The target is a PRD domain-containing protein from Actinomycetes.

Target sequence: MEEELEEKLALRIQLFRESGQVRAEVAEFVEGELRRLARAGLPVSEETAGMLTSHLMMALNRLLNGESLEDPAAGDQMAAELAARPGAVRLARQMSVRAEQALGTAPLPEAETGYLAMHLAVLAQRGPAAGAGEGVREGTPVQQNGEQP

Starting minibinder sequence: MSPQERIVELFRDDFLALLRRLRRLIGDPEEAIRIVRRIFAGASPDVEPRLPEWTAEFLREVGR

A model of the two together, with the target as the first chain:
């Protein structure tokens, strides 16, 4: 039984295929990854994941076509955001490994993996558990620990 | 509307929405532009020439 993608998100992927933007195998891999994220409890819809979907399809299709996008630029504020979100980085790297295995491509460049991690961090912010990650800033007191009195 | 016209409209919406989202996340509109321009680099010939005008639209939106 296939996991059902939100209709508008599925239509986005279909449009990429119909317009010749991506190969079918890329679209199928990305659909599988979106279903995996949904099974993990993330809010996967056109509104929350449409951009992630397009970006991942374009990045993987570029790799299959031999169109490497190499950018050695240090991500100024981006690097700081990624350092604060190691879970998103880990998830992005796992997705990249699965793409290599499924599509037979080279690894995603580190810059592309970083952009993917940013998408995943944003997606996690829209999820029901987003408050836990954002509420743990340095200035957040641990007053919940004092509720035992 | 043809598939080609629909894909261009979708790319424009994606480009602008991603810029808005990344700006909120990282706070710097110029870095957001740099990232999103890289993500969309190598898009179809119908899309890539439009990125400068969509960038300008975003900058007007943020008061630049």
């Amino acid at each position: 039984m296939e996991e059902e993608l939100e209709e508008k998100l599925a239509l986005r992927i279909q449009l990429f295929r119909e317009s010749g933007q991506v190969r079918a195998e890329v679209a199928e891999f990305v659909e599988g990854e979106l279903r995996r994220l949904a099974r993990a409890g993330l809010p996967v819809s056109e509104e929350t994941a449409g951009m992630l979907t397009s970006h991942l399809m374009m990045a993987l299709n570029r790799l299959l076509n031999g169109e490497s996008l190499e950018d050695p630029a240090a991500g100024d504020q981006m690097a700081a955001e990624l350092a604060a979100r190691p879970g998103a980085v880990r998830l992005a790297r796992q997705m990249s490994v699965r793409a290599e295995q499924a599509l037979g491509t080279a690894p995603l460049p580190e810059a592309e993996t970083g952009y993917l991690a940013m998408h995943l961090a944003v997606l996690a912010q829209r999820g029901p558990a987003a408050g836990a990650g954002e509420g743990v800033r340095e200035g957040t007191p641990v007053q919940q620990n004092g509720e035992q009195p | 509307m043809s598939p080609q016209e629909r894909i261009v409209e979708l790319f424009r919406d994606d480009f602008l929405a991603l810029l808005r989202r990344l700006r909120r996340l990282i706070g710097d509109p110029e870095e957001a532009i740099r990232i999103v321009r890289r993500i969309f680099a190598g898009a179809s010939p119908d899309v890539e020439p439009r990125l400068p005008e969509w960038t300008a639209e975003f900058l007007r939106e943020v008061g630049r």

All structures and effects on binding described here are computed predictions, not laboratory measurements.

## Mutant 1: positions 28 and 41

Relative to the starting design, the first parent, Asp28Leu with Ala41Trp makes the predicted interaction weaker. Binder Asp28, in a loop, has no stable contact, while Ala41 in helix 2 meets target Leu69 and forms a backbone hydrogen bond to target Arg62. Tryptophan may crowd this site, but the mutant cannot be placed reliably. The parent stays.

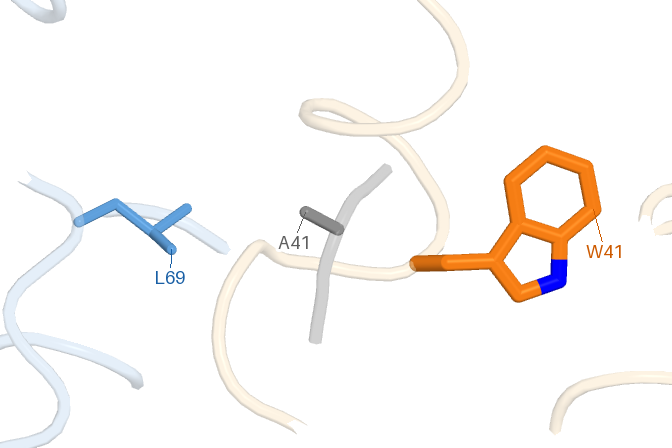
Ala41Trp is overlaid on the parent's pose near target Leu69, with the old side chain gray, the new one orange and target residues blue. Only one of the repeated predictions is pictured each time, with dashes for its possible hydrogen bonds; the discussion ignores those that don't recur across predictions.

## Mutant 2: positions 11 and 21

Phe11His with Arg21Tyr rates as neutral for predicted binding. In binder helix 1, His11 keeps phenylalanine's contacts with target Phe16 and Met58 but loses Gln21. Binder Tyr21 still meets target Val122, trades Met51 for Met118 and removes a positive charge near Arg126. Gains and losses may cancel, and neither edit is kept.

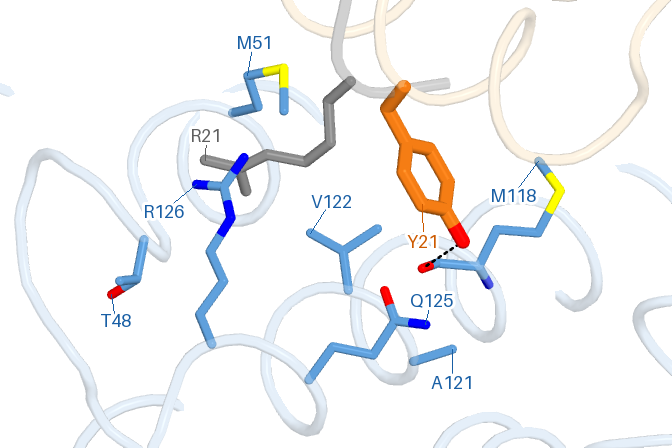
Arg21Tyr is shown with target Met51, Met118, Val122 and Arg126.

## Mutant 3: positions 31 and 39

If Glu31Lys and Ile39Leu are applied to helix 2, binding is expected to stay flat. Binder residue 31 only grazes the target with either charge. Leu39 lies against target His55 and Tyr115 as isoleucine does, although a backbone hydrogen bond to target Arg62 disappears. Either aliphatic side chain seems to suit these rings. The parent is unchanged.

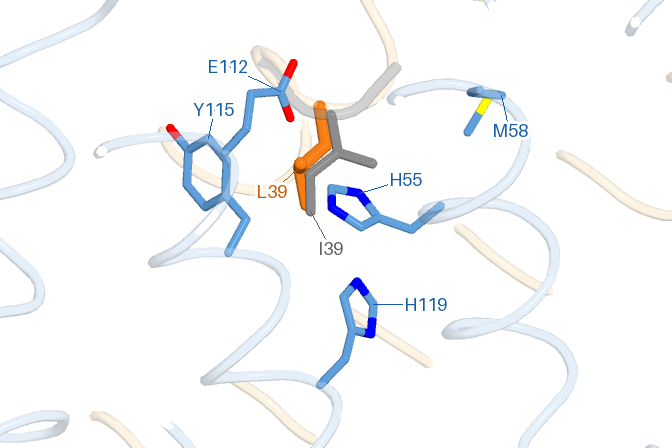
Ile39Leu is shown with target His55, Met58 and Tyr115.

## Mutant 4: positions 14 and 18

The Asp14Tyr and Leu18Phe edits reduce predicted affinity. In the parent's helix 1, Asp14 forms a salt bridge with target Arg12 and a hydrogen bond with target Ser54, while Leu18 rests on target Met51 and His119. The mutant has no dependable pose, perhaps because it loses the charge pair or adds too much bulk. Both edits are dropped.

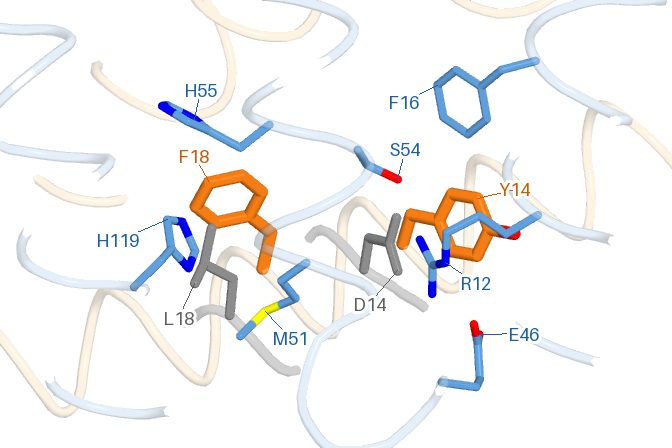
Asp14Tyr and Leu18Phe are shown with target Arg12, Met51, Ser54 and His119.

## Mutant 5: positions 3 and 42

Relative to the parent, Pro3Asp with Gly42Ala makes the modelled interaction much stronger. In binder helix 1, Pro3 only brushes target Leu15, whereas Asp3 sits against both Leu15 and Ser19. In helix 2, Gly42 has no lasting contact, whereas Ala42 meets target Tyr115 and forms a backbone hydrogen bond to target Arg62. Alanine plausibly steadies the helix while offering the ring a methyl group.

The pose also shifts. Binder Leu18 gains target Val122, and binder Leu25 gains target Arg85 and Ala121. The Asp14 hydrogen bond to target Ser54 is lost, as is packing by binder Ala17 on target Met51 and by binder Ile35 on target Tyr115. Neither edit can be credited alone, and both pass into the new parent.

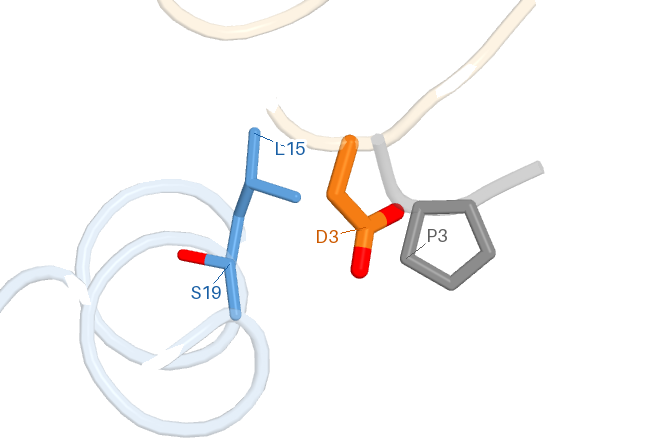
Pro3Asp is shown with target Leu15 and Ser19.

## Mutant 6: positions 21 and 24

Arg21Asp with Arg24Ala counts as neutral for predicted binding. Binder Arg21 hydrogen-bonds to the backbone of target Thr48 and Val122 and contacts target Met51 and Gln125. Asp21 instead forms a salt bridge with target Arg126. Nearby in helix 1, Ala24 gives up arginine's contact with target Pro128, and binder Leu25 and Arg38 also lose contacts. The new charge pair may offset these losses. The parent stays.

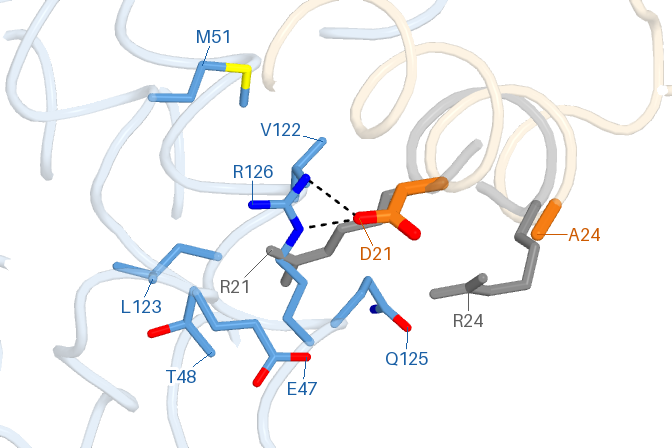
Arg21Asp and Arg24Ala are shown with target Thr48, Met51, Val122 and Arg126.

## Mutant 7: positions 11 and 14

If Phe11Ala and Asp14Tyr are applied, predicted binding falls sharply. The parent's Phe11 lies against target Phe16 and Ser54, and its Asp14 pairs with target Arg12. No reliable pose emerges for the mutant, possibly because helix 1 loses an aromatic anchor and a charged one together. Neither edit is kept.

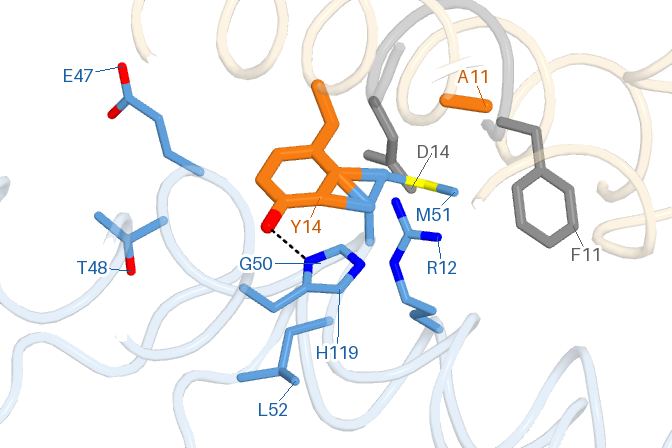
Phe11Ala and Asp14Tyr are shown with target Arg12, Met51 and His119.

## Mutant 8: positions 14 and 24

The Asp14Leu and Arg24Tyr edits greatly reduce computed affinity. Leucine resembles aspartate in size but cannot form its salt bridge with target Arg12. That is a likely cause, although the mutant's placement is uncertain and binder Arg24, which touches target Pro128, changes too. The parent is retained.

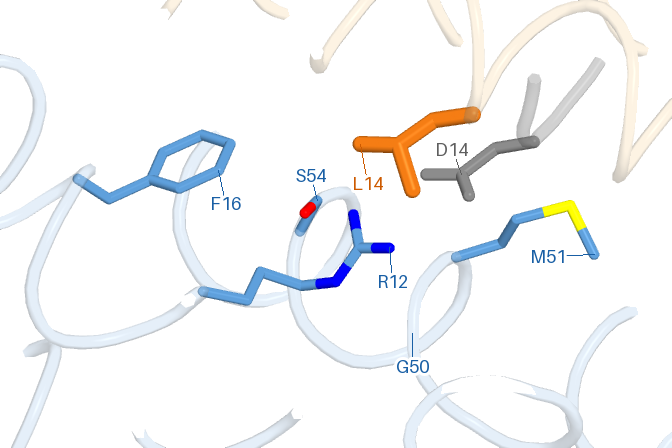
Asp14Leu is shown with target Arg12, Phe16, Met51 and Ser54.

## Mutant 9: positions 31 and 42

Compared with the parent, Glu31Tyr with Ala42Tyr weakens the predicted interaction. Binder Tyr31 removes a negative charge near target Glu81, contacts that residue and hydrogen-bonds to the backbone of target Gln77. Binder Tyr42 keeps alanine's contacts and adds target Leu69, Asp71 and Glu112, while binder Arg38 loses target Ala74. These mostly richer contacts do not explain the decline. Both edits are dropped.

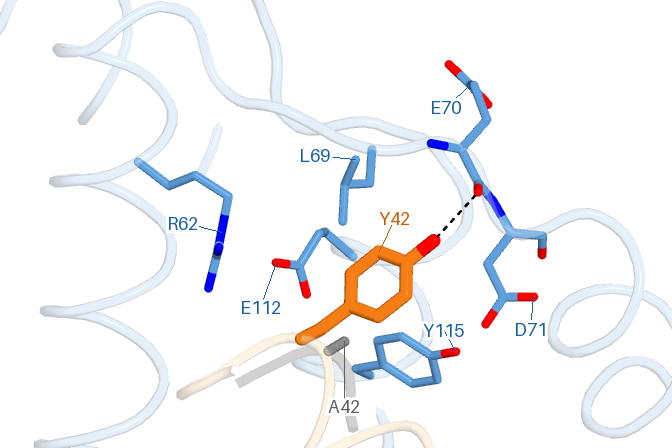
Ala42Tyr is shown with target Arg62, Leu69, Asp71, Glu112 and Tyr115.

## Mutant 10: positions 38 and 42

Arg38Ile with Ala42Glu rates as a loss for predicted binding. In binder helix 2, Ile38 retains target Ala74 and Tyr115 and adds Gln77. Glu42 preserves alanine's contacts but brings a like charge close to target Glu112, and binder Ala43 loses target His55. Repulsion may contribute, although the tyrosine result also suggests that position 42 prefers a small side chain. The parent stays.

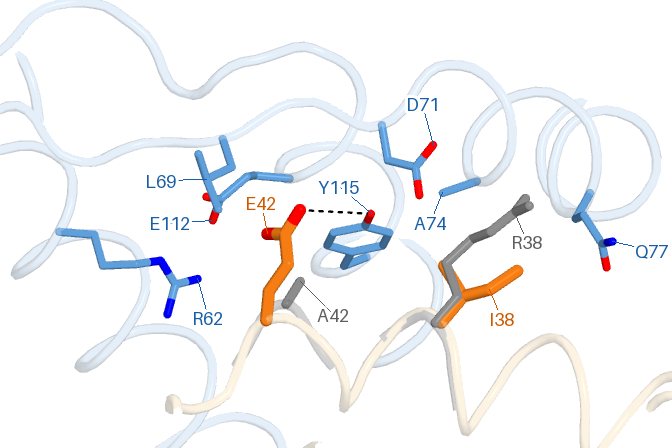
Arg38Ile and Ala42Glu are shown with target Arg62, Ala74, Gln77, Glu112 and Tyr115.

## Mutant 11: positions 14 and 26

If Asp14Gln and Ile26Arg are applied, binding is expected to drop steeply. Glutamine is polar but lacks the charge that pairs binder Asp14 with target Arg12. Arginine replaces a binder loop residue that rests on target Glu81. The mutant has no trustworthy pose, as with the earlier Asp14 replacements, which again implicates the salt bridge without isolating it. Neither edit is kept.

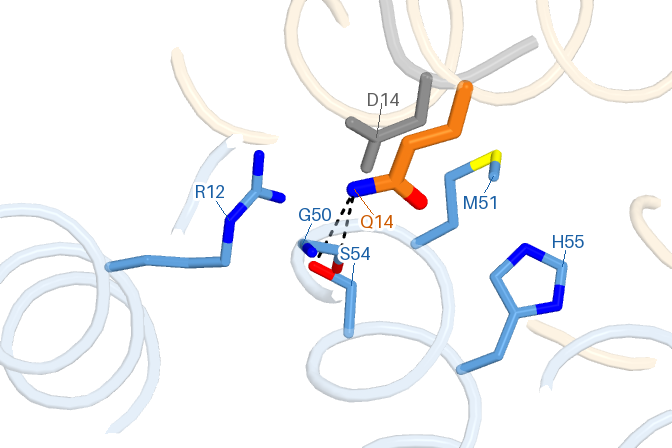
Asp14Gln is shown with target Arg12, Met51 and Ser54.

## Mutant 12: positions 21 and 44

The Arg21Tyr and Ser44Tyr edits strongly reduce predicted affinity. Binder Tyr21 meets target Val122 and Gln125 but loses arginine's hydrogen bonds. The binder's loop residue Ser44 only skims the target, whereas Tyr44 hydrogen-bonds to target Ser54 and His55 and contacts target Met58. Binder Leu18 and Leu25 lose contacts. Since Arg21Tyr is tolerated in mutant 2, Tyr44 may be displacing helix 1, though that earlier parent has a different pose. The parent is unchanged.

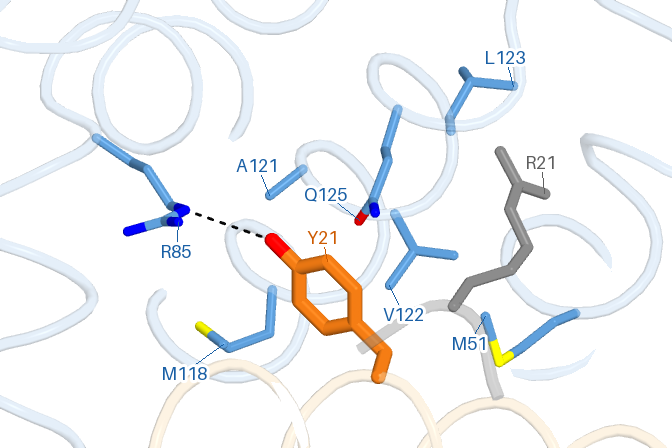
Arg21Tyr is shown with target Met51, Val122 and Gln125.

## Mutant 13: positions 34 and 38

Relative to the parent, Arg34Thr with Arg38Tyr makes the modelled interaction weaker. In binder helix 2, Thr34 settles against target Gln77, which arginine hardly reaches. Binder Tyr38 keeps target Ala74 but loses Tyr115, and binder Ala43 loses target His55. Reduced packing on these rings may outweigh the gain. Both edits are dropped.

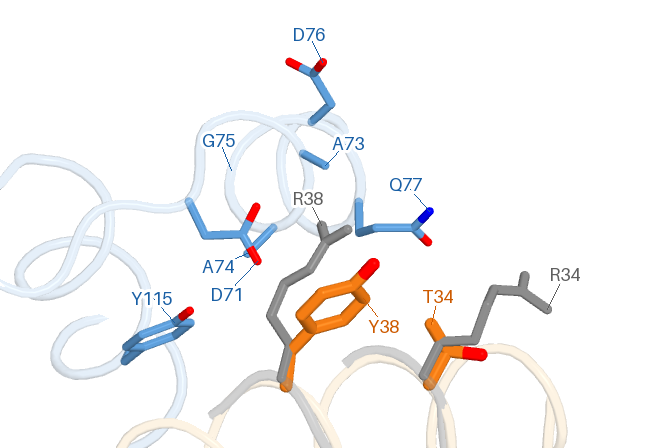
Arg34Thr and Arg38Tyr are shown with target Ala74, Gln77 and Tyr115.

## Mutant 14: positions 25 and 35

Leu25Gln with Ile35Leu counts as a gain for predicted binding. In binder helix 1, Leu25 contacts target Arg85, Ala121 and Gln125, whereas the polar Gln25 only grazes the last. In helix 2, Leu35 meets target Met78 as isoleucine does. Binder Ile26 moves from target Glu81 to Gln77, and binder Arg38 loses target Ala74. Leucine may fit the methionine better, but the contacts do not explain the improvement. This mutant becomes the parent.

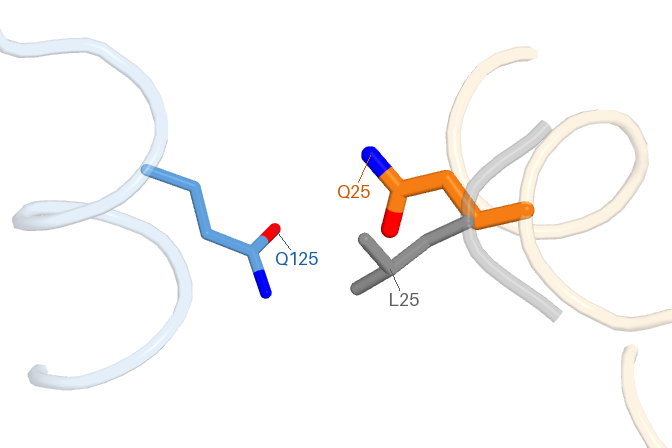
Leu25Gln is shown near target Gln125, with the old binder overlaid on the new pose.

## Mutant 15: positions 25 and 44

If Gln25Leu and Ser44Phe are applied, predicted binding stays about level. The restored binder Leu25 lies against target Ala121, Val122 and Gln125, and binder Phe44 rests on target Met58, which serine only brushes. Among other shifts, binder Leu18 loses target Met51 and binder Arg38 loses target Tyr115, so the added hydrophobic packing may be offset. The parent stays.

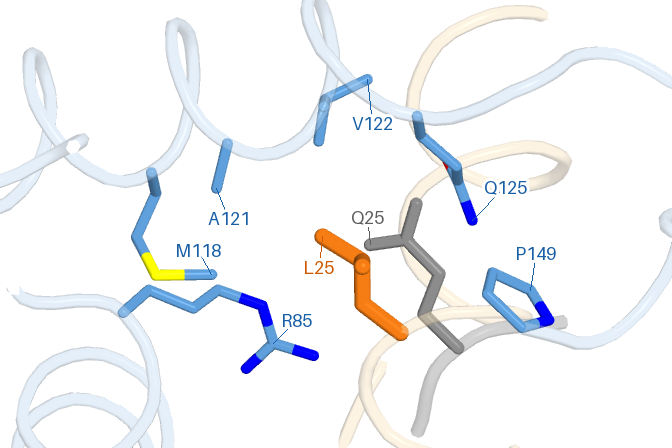
Gln25Leu is shown with target Ala121, Val122 and Gln125, with the old binder overlaid on the new pose.

## Mutant 16: positions 21 and 44

The Arg21Gly and Ser44Phe edits greatly reduce computed affinity. The parent's Arg21 lies against target Arg126 despite their like charges, while Gly21 makes no stable contact. Binder Phe44 now spreads across target Met51, Ser54, His55 and Met58, and binder Phe11 and Phe40 lose target Ser54 and His55, respectively. Phe44 is tolerated in mutant 15, so glycine may loosen helix 1, or the combination may be at fault. Neither edit is kept.

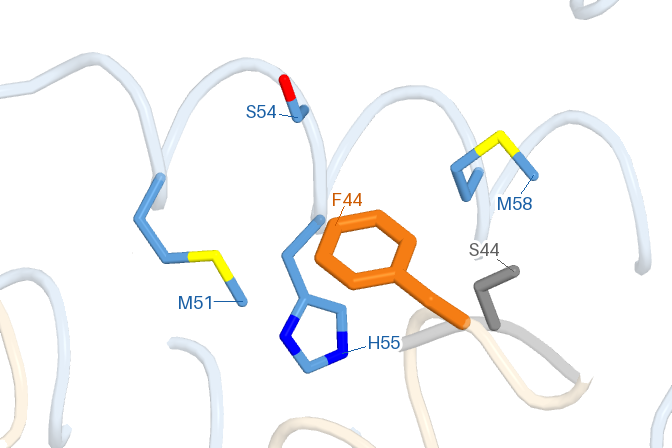
Ser44Phe is shown with target Met51, Ser54, His55 and Met58.

## Final design

The best design is mutant 14, which carries Pro3Asp, Leu25Gln, Ile35Leu and Gly42Ala. It is predicted to bind far better than the starting design, with a confidently modelled interface.

Final sequence: MSDQERIVELFRDDFLALLRRLRRQIGDPEEAIRLVRRIFAAASPDVEPRLPEWTAEFLREVGR

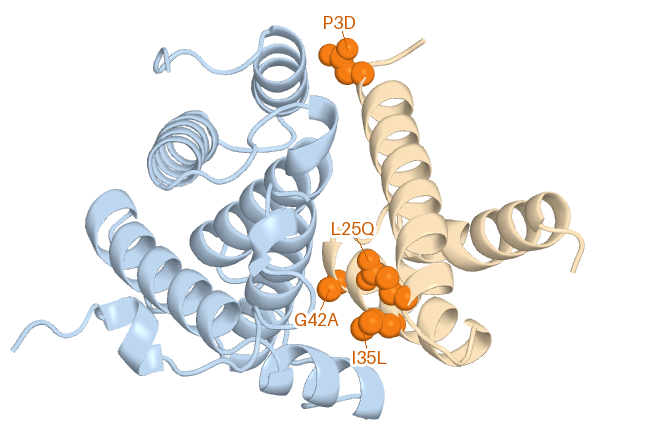
The final complex is shown with the target pale blue, the binder pale orange and side chains that differ from the start as orange spheres.

## What the target wants

On binder helix 1, the predictions favor Asp14 opposite target Arg12, flanked by hydrophobic Ile7, Leu10, Phe11 and Leu18 over the patch around target Leu15, Phe16 and Met51. On helix 2, they favor aliphatic side chains at 35 and 39, against target Met78 and Tyr115, respectively. Binder Arg38 also covers that tyrosine, while Phe40 and Ala43 cover target His55. The largest predicted gain pairs Asp3 with the small Ala42, whose backbone bonds to target Arg62, and a further gain pairs Gln25 with Leu35.

The predictions disfavor mutants that replace Asp14, strip Phe11 to alanine, enlarge position 41, exceed alanine's size at 42 or replace Arg38. Position 21 tolerates some change, but not alongside an aromatic residue at 44. Because every mutant carries paired edits, these preferences remain inferences, and extra contacts alone do not ensure stronger predicted binding.